# Design review of a nanobody against a Phaeodactylibacter nucleotidyl transferase domain

The starting design was a nanobody (VHH) modelled across a helix and a neighbouring strand of its target, a polymerase nucleotidyl transferase domain-containing protein from Phaeodactylibacter. Every structure and binding effect described here was computed, not measured.

Target sequence: MEHSIFETNRTALQSICEKYRVSKLFAFGSVTTARFDYDKSDLDLMVELEHMPPIQKGEYLMAIWNELEQLFGRKVDLLTDQPIQNPYFRSEVFSTRQLIFDGQRKEVSC

Starting nanobody: DVQLQESGGGSVQAGGSLTLSCTASGLIFSIYWAGWYRQAPGKERELIATIESDGITDYKDSVQGRFIITRDNTGDNTKSTVTLQMNRLKPEDTAVYYCNTYDEYRGRFTWGQGTRVTVSS

Numbering runs sequentially along each chain and follows no antibody scheme. The binder's framework residues Leu47 and Lys60, with Thr50 and Asp58 of CDR2, gathered around target Ile55 near the start of the helix. Further along, binder Trp33, Phe109 and Trp111 covered the helix face, while Tyr102 and Gly107 of CDR3 hydrogen-bonded to the backbone of target Leu78 in the strand. Each variant made replacements in the baseline, meaning the best binder so far.

1. The first variant changed threonine 50 to asparagine and phenylalanine 109 to tryptophan. Thr50 had rested on target Ile55, and Phe109 on target Leu61, Met62 and Trp65. For this variant, predicted affinity declined sharply. No reliable pose emerged, so contacts could not show whether the more polar amide or the larger ring was responsible.

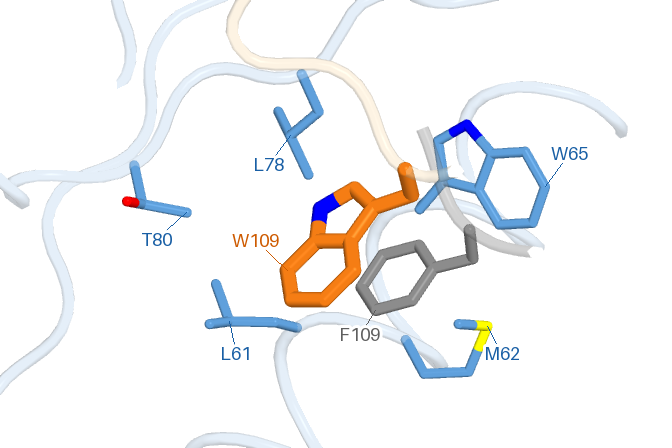
Phenylalanine 109 to tryptophan, with the old side chain gray, the new one orange, and target residues including Leu61, Met62 and Trp65 blue. Dashes in these pictures mark polar contacts in a single prediction; the text follows the consensus of the predictions, so the two can differ.

2. Aspartate 58 to threonine came with arginine 108 to threonine in CDR3. Asp58 had touched target Pro54 and Ile55, hydrogen-bonding to the latter's backbone, while Arg108 lay near the similarly charged target Lys75. With these replacements, engagement was expected to be severely impaired. The binder could not be placed with confidence. Aspartate suits the exposed backbone amides at the start of a helix, and losing it may have outweighed any relief of charge repulsion.

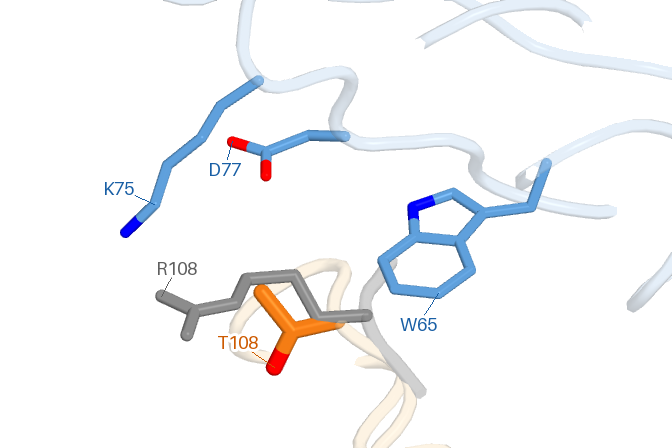
Arginine 108 to threonine, overlaid on the baseline pose beside target Trp65, Lys75 and Asp77.

3. The same positions, facing the target's helix start and Lys75, took aspartate 58 to leucine and arginine 108 to tyrosine. The pair greatly weakened predicted binding. The pose was again uncertain. Leucine's side chain cannot accept a hydrogen bond, which offered one explanation, although this variant also lacked the arginine.

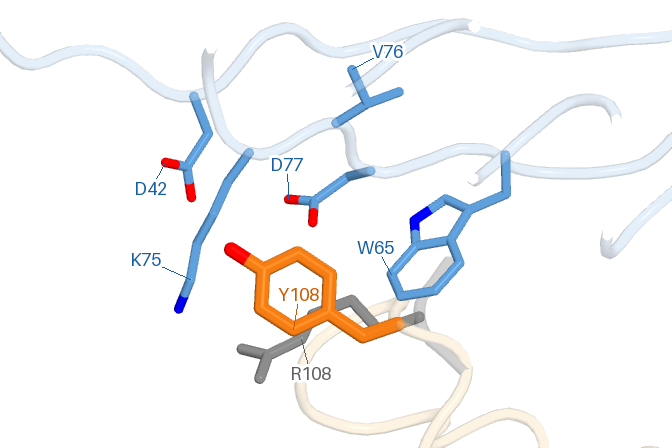
Arginine 108 to tyrosine, overlaid on the baseline pose near target Asp42, Lys75 and Asp77.

4. Tyrosine 59 to methionine in CDR2 accompanied phenylalanine 109 to tryptophan. Tyr59 had only grazed target Ile55, whereas Phe109 sat against the helix face. What the pair did was reduce computed binding. Met59 remained marginal, and Trp109 still met target Leu61, Met62 and Trp65, so the contacts did not explain the decline. Since tryptophan allowed a pose here, Asn50 may have contributed to the larger loss in variant 1.

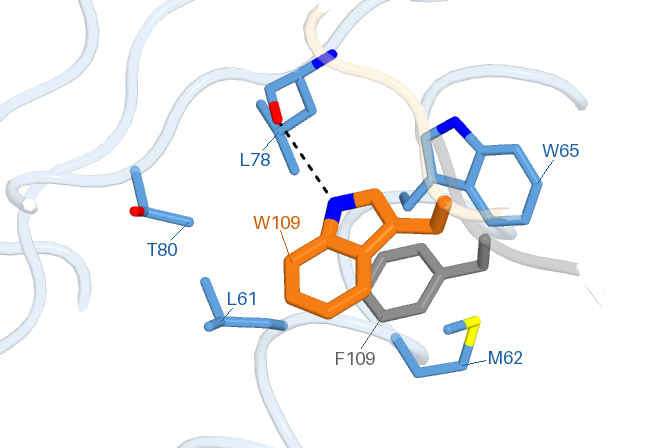
Phenylalanine 109 to tryptophan among target Leu61, Met62, Trp65, Leu78 and Thr80.

5. This variant combined tyrosine 59 to phenylalanine, at the fringe of target Ile55, with glutamate 104 to asparagine in CDR3, where Glu104 had leaned on target Gln82. Predicted affinity improved, and both replacements entered the baseline. Asn104 kept that contact and added hydrogen bonds to target Thr80 and to the backbones of Thr80 and Gln82. Phe59 stayed peripheral. The short amide, able to donate as well as accept hydrogen bonds, probably suited this loop, though it was never tested alone.

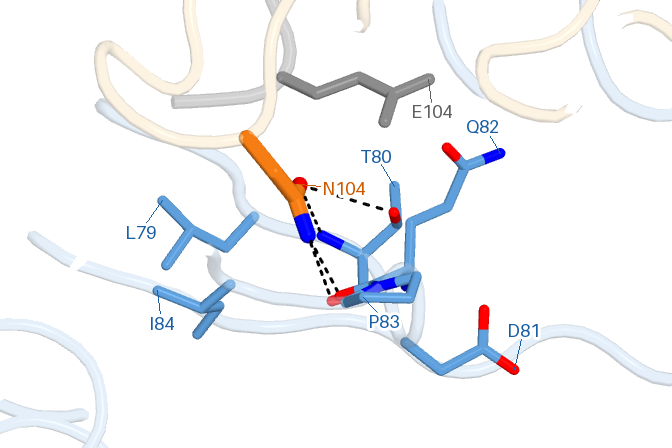
Glutamate 104 to asparagine beside the target stretch from Leu79 to Ile84.

6. Tryptophan 33 to phenylalanine in CDR1 was paired with glutamate 52 to valine in CDR2. In the baseline, Trp33 only brushed target Gly58, while Glu52 touched target Pro54 and hydrogen-bonded to Gln82. Engagement was predicted to be enhanced, and both were carried forward. Phe33 settled against target Gly58 and Leu61, and Val52 kept the proline contact without the hydrogen bond. Smaller nonpolar side chains may have fitted the helix more closely, with their separate shares unknown.

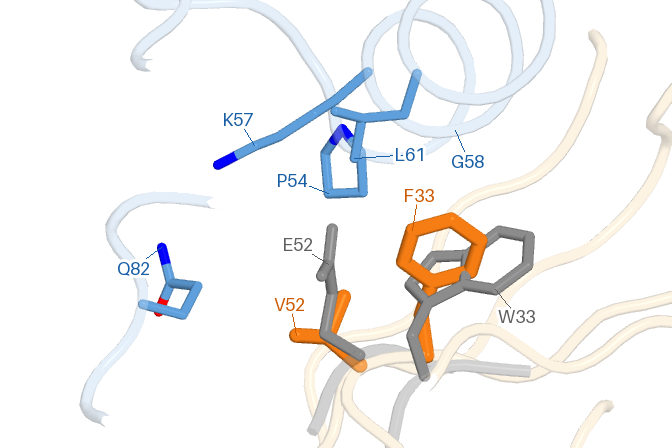
Tryptophan 33 to phenylalanine and glutamate 52 to valine, with target Pro54, Gly58, Leu61 and Gln82.

7. Phenylalanine 59 to tyrosine restored the original residue near target Ile55, alongside tyrosine 102 to leucine. Tyr102 had lain on target Thr80 and hydrogen-bonded to the backbones of Leu78 and Thr80. These replacements greatly weakened modelled binding. Leu102 made no lasting contact, and binder Phe33 lost target Leu61, although binder Tyr37 and Arg108 gained target Met62 and Trp65, respectively. Losing the tyrosine's hold on the backbone seemed the likelier cause.

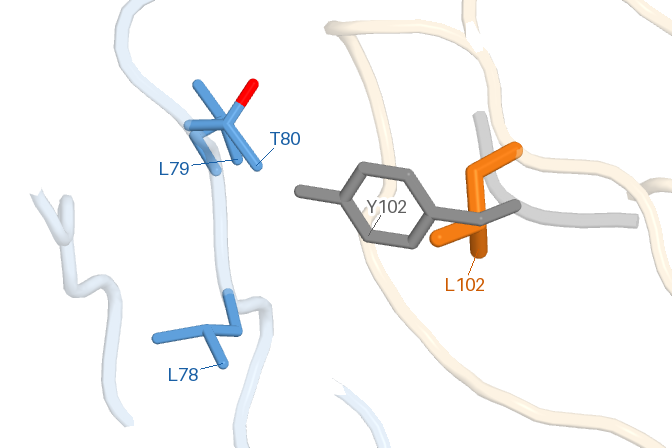
Tyrosine 102 to leucine beside target Leu78, Leu79 and Thr80.

8. Tyrosine 102 to serine came with arginine 106 to lysine, both in CDR3. Tyr102 had bonded to the target backbone, and Arg106 had skimmed target Asp77 and Leu79. The effect was a large reduction in predicted binding. Ser102 lay against target Gly58 and Leu61, and Lys106 formed salt bridges with target Asp44 and Asp77. However, binder Asn104 lost its bonds to the target backbone and Val52 left target Pro54, suggesting a shifted pose for which the new charge pairs could not compensate.

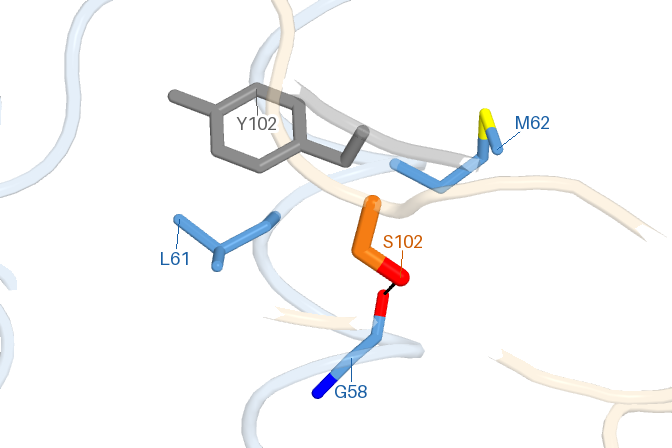
Tyrosine 102 to serine near target Gly58, Leu61 and Met62, with the baseline overlaid on the variant's pose.

9. Asparagine 100 to glycine, at a CDR3 site lightly touching target Met62, joined tyrosine 102 to phenylalanine, opposite target Leu78 and Thr80. For this variant, computed affinity fell steeply. Phe102 touched both residues but made no hydrogen bonds. Binder Phe33 and Phe109 lost target Leu61, while Tyr37 gained target Met62. This pointed to the tyrosine hydroxyl as important, although glycine could also have loosened the loop.

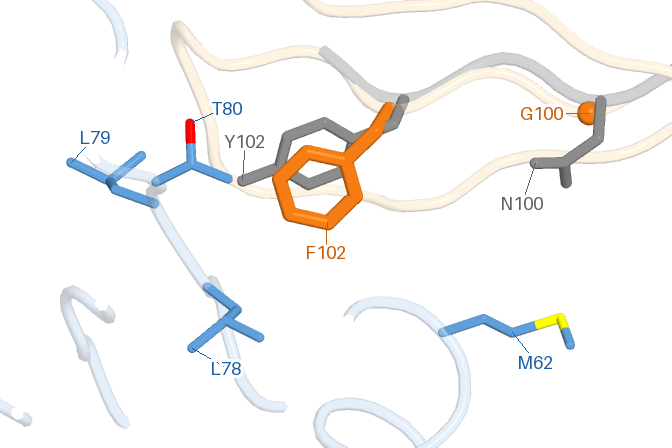
Tyrosine 102 to phenylalanine and asparagine 100 to glycine, with target Met62, Leu78 and Thr80.

10. Aspartate 58 to asparagine and phenylalanine 109 to tyrosine altered the residues covering target Pro54 and Ile55 and target Leu61, Met62 and Trp65, respectively. With both in place, engagement was expected to be badly impaired. No dependable pose was found. Removing the charge at the helix start or adding a hydroxyl to a nonpolar patch could each have been costly.

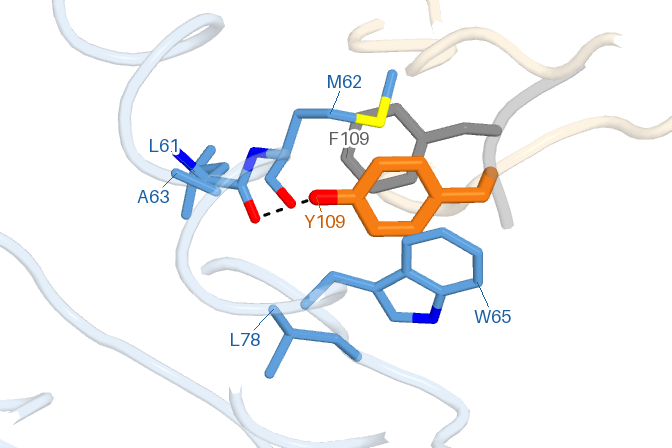
Phenylalanine 109 to tyrosine near target Leu61, Met62 and Trp65.

11. Aspartate 58 to tyrosine was combined with phenylalanine 59 to tyrosine. Asp58 had bonded to the backbone of target Ile55, a residue Phe59 scarcely reached. The pair weakened predicted binding severely and left the binder's placement unresolved. Because Tyr59 had been compatible with the starting pose, suspicion fell on exchanging the small carboxylate for a bulky ring.

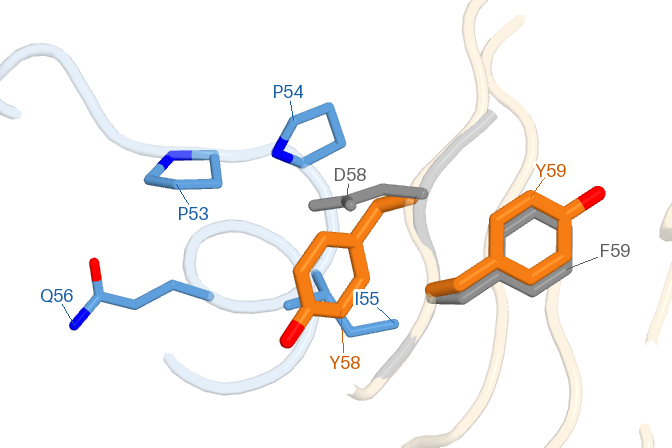
Aspartate 58 to tyrosine and phenylalanine 59 to tyrosine, overlaid on the baseline pose beside target Pro53 through Gln56.

12. In CDR1, tyrosine 32 to phenylalanine accompanied phenylalanine 33 to tyrosine. Tyr32 had hydrogen-bonded to target Lys57 and Gln82 and touched Thr80 and Gln82, while Phe33 covered target Gly58 and Leu61. What this exchange did was reduce modelled binding. Phe32 kept only its packing against Gln82, Tyr33 merely grazed target Lys57 and Leu61, and binder Val52 lost target Pro54. A hydroxyl may have been useful at position 32, unwelcome at 33, or both.

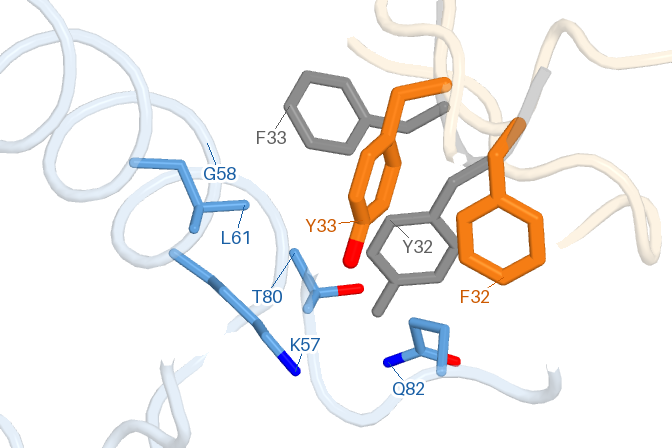
Tyrosine 32 to phenylalanine and phenylalanine 33 to tyrosine, with target Lys57, Gly58, Leu61 and Gln82.

13. Phenylalanine 29 to tyrosine in CDR1 came with tyrosine 105 to lysine in CDR3. Phe29 had no persistent contact, and Tyr105 had rested on target Phe89. Predicted affinity held about steady, and the baseline was kept. Tyr29 stayed off the target, and Lys105 just reached target Leu79. Binder Leu47 gained a backbone hydrogen bond to target Glu59, while Val52 lost target Pro54 and Asn104 its bond to the target's Gln82 backbone. The Phe89 contact appeared dispensable.

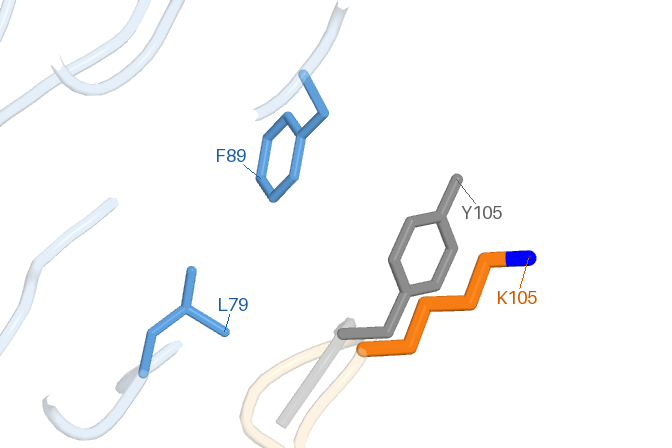
Tyrosine 105 to lysine with target Leu79 and Phe89.

14. Tyrosine 32 to serine was paired with phenylalanine 109 to aspartate. The former residue had bonded to target Lys57 and Gln82, and the latter had covered target Leu61, Met62 and Trp65. Engagement was predicted to be heavily impaired, and no trustworthy pose remained. Burying a carboxylate against hydrophobic residues was probably unfavorable, and serine may have been too short to reach the tyrosine's partners.

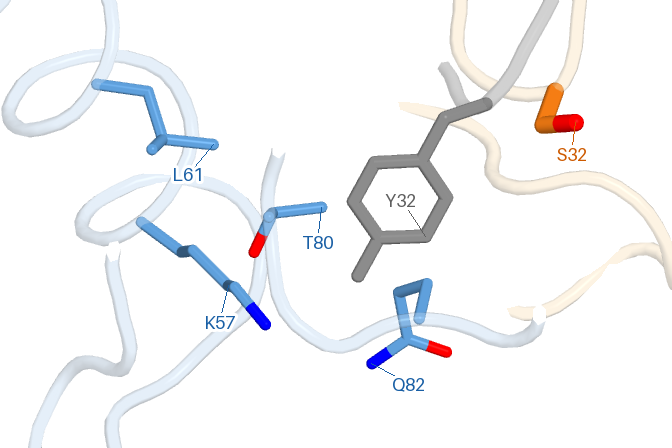
Tyrosine 32 to serine, overlaid on the baseline pose near target Lys57, Thr80 and Gln82.

15. This variant changed tyrosine 102 to arginine and arginine 108 to asparagine. Tyr102 had held the backbone of target Leu78 and Thr80. Arg108, though still near target Lys75, formed salt bridges with target Asp42 and Asp77 in this baseline. The replacements greatly weakened computed binding. Without a credible pose the cause stayed uncertain, but two attachments along the strand had been altered at once.

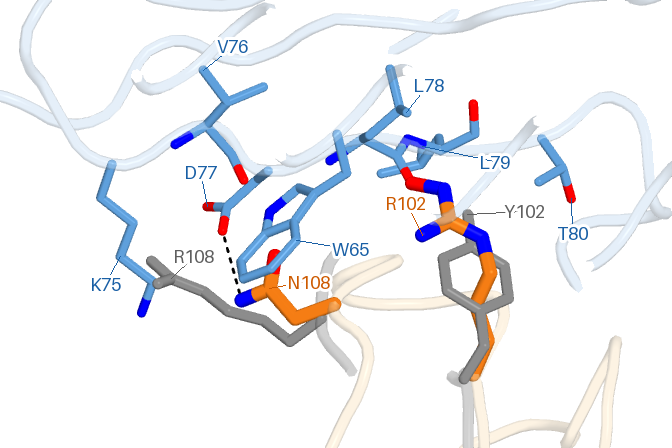
Tyrosine 102 to arginine and arginine 108 to asparagine, with target Trp65 and Lys75 through Thr80.

16. Phenylalanine 29 to glutamine, at a site lacking steady contact, joined tyrosine 105 to glutamate, where the ring had met target Phe89. Their effect was to boost predicted binding, and the variant became the baseline. Glu105 lay against target Ile84 and Gln85 and hydrogen-bonded to the backbones of Gln85 and Asn86, while Gln29 brushed target Gln85. A carboxylate accepting bonds from the loop's amides was the likely gain, though a contribution from Gln29 could not be excluded.

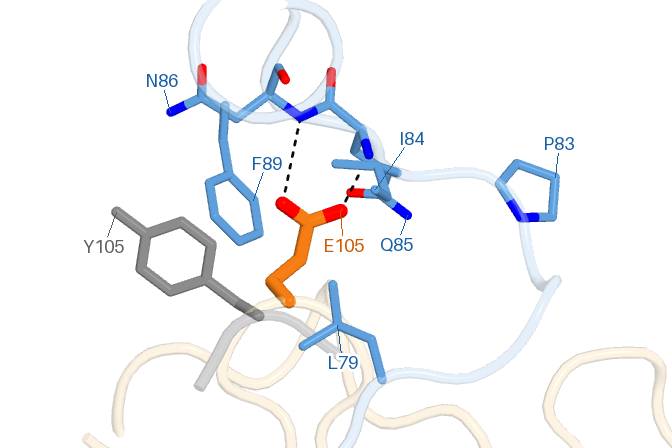
Tyrosine 105 to glutamate beside target Ile84, Gln85, Asn86 and Phe89.

17. Asparagine 100 to aspartate came with phenylalanine 109 to tyrosine. Asn100 had grazed target Met62, part of the patch under Phe109. For this variant, modelled affinity declined sharply. Asp100 remained marginal, and Tyr109 kept the ring's contacts while adding a hydrogen bond to the backbone of target Met62. The contacts alone did not explain the loss, but stripping water from the new charge or hydroxyl may have been costly.

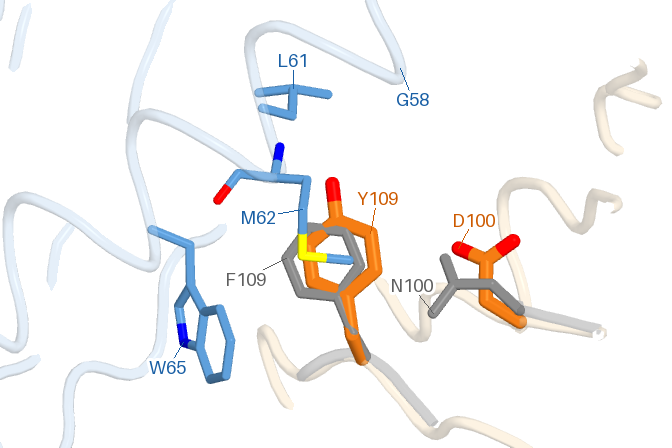
Phenylalanine 109 to tyrosine and asparagine 100 to aspartate, with target Gly58, Leu61, Met62 and Trp65.

18. Isoleucine 56 to glutamate in CDR2 accompanied tyrosine 102 to leucine. Ile56 had skimmed target Pro54, while Tyr102 touched target Leu61 and Thr80 and bonded to the Leu78 and Thr80 backbones. Engagement was expected to be impaired. Glu56 settled on Pro54, but Leu102 hardly reached Leu78 and Thr80. Binder Lys60 and Glu105 gained packing on target Ile55 and Asn86, respectively, whereas Tyr32 lost its bond to target Gln82 and Phe33 left target Leu61. The missing tyrosine again seemed the likeliest cause.

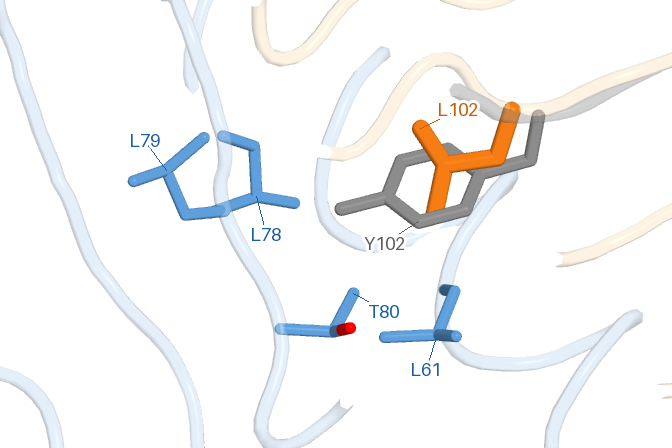
Tyrosine 102 to leucine with target Leu61, Leu78, Leu79 and Thr80.

The best design was variant 16, predicted to bind far better than the start. It carried Phe59 and Asn104 from variant 5, Phe33 and Val52 from variant 6, and its own Gln29 and Glu105.

Final nanobody: DVQLQESGGGSVQAGGSLTLSCTASGLIQSIYFAGWYRQAPGKERELIATIVSDGITDFKDSVQGRFIITRDNTGDNTKSTVTLQMNRLKPEDTAVYYCNTYDNERGRFTWGQGTRVTVSS

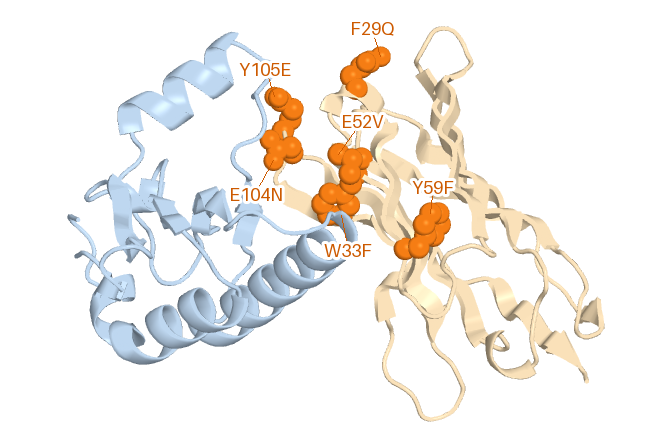
The final complex, with the target pale blue, the binder pale orange, and side chains differing from the start as orange spheres.

Overall, the predictions favored nonpolar cover for the target's helix and hydrogen bonds to its exposed backbone. On the helix, that meant binder Phe109 against target Leu61, Met62 and Trp65, Phe33 over target Gly58 and Leu61, Val52 at target Pro54, and Asp58 at the backbone of target Ile55. Binder Tyr37, Leu47, Thr50 and Trp111 completed the packing, and Lys60 paired with target Glu59.

Along the target's strand and following loop, they favored polar groups with the reach to meet the backbone: binder Tyr102 at target Leu78 and Thr80, Asn104 at target Thr80 and Gln82, and Glu105 at target Gln85 and Asn86. Binder Tyr32 and the Gly107 backbone added hydrogen bonds, and Arg108 paired with target Asp77.

The predictions argued against replacing binder Asp58, Tyr102, Arg108, Phe109 or Tyr32, and against adding polarity over the helix face. Every variant that altered one of those residues fared worse, although replacements always came in pairs, so individual effects remained inferences. Binder positions 29 and 105 appeared the most tolerant of change.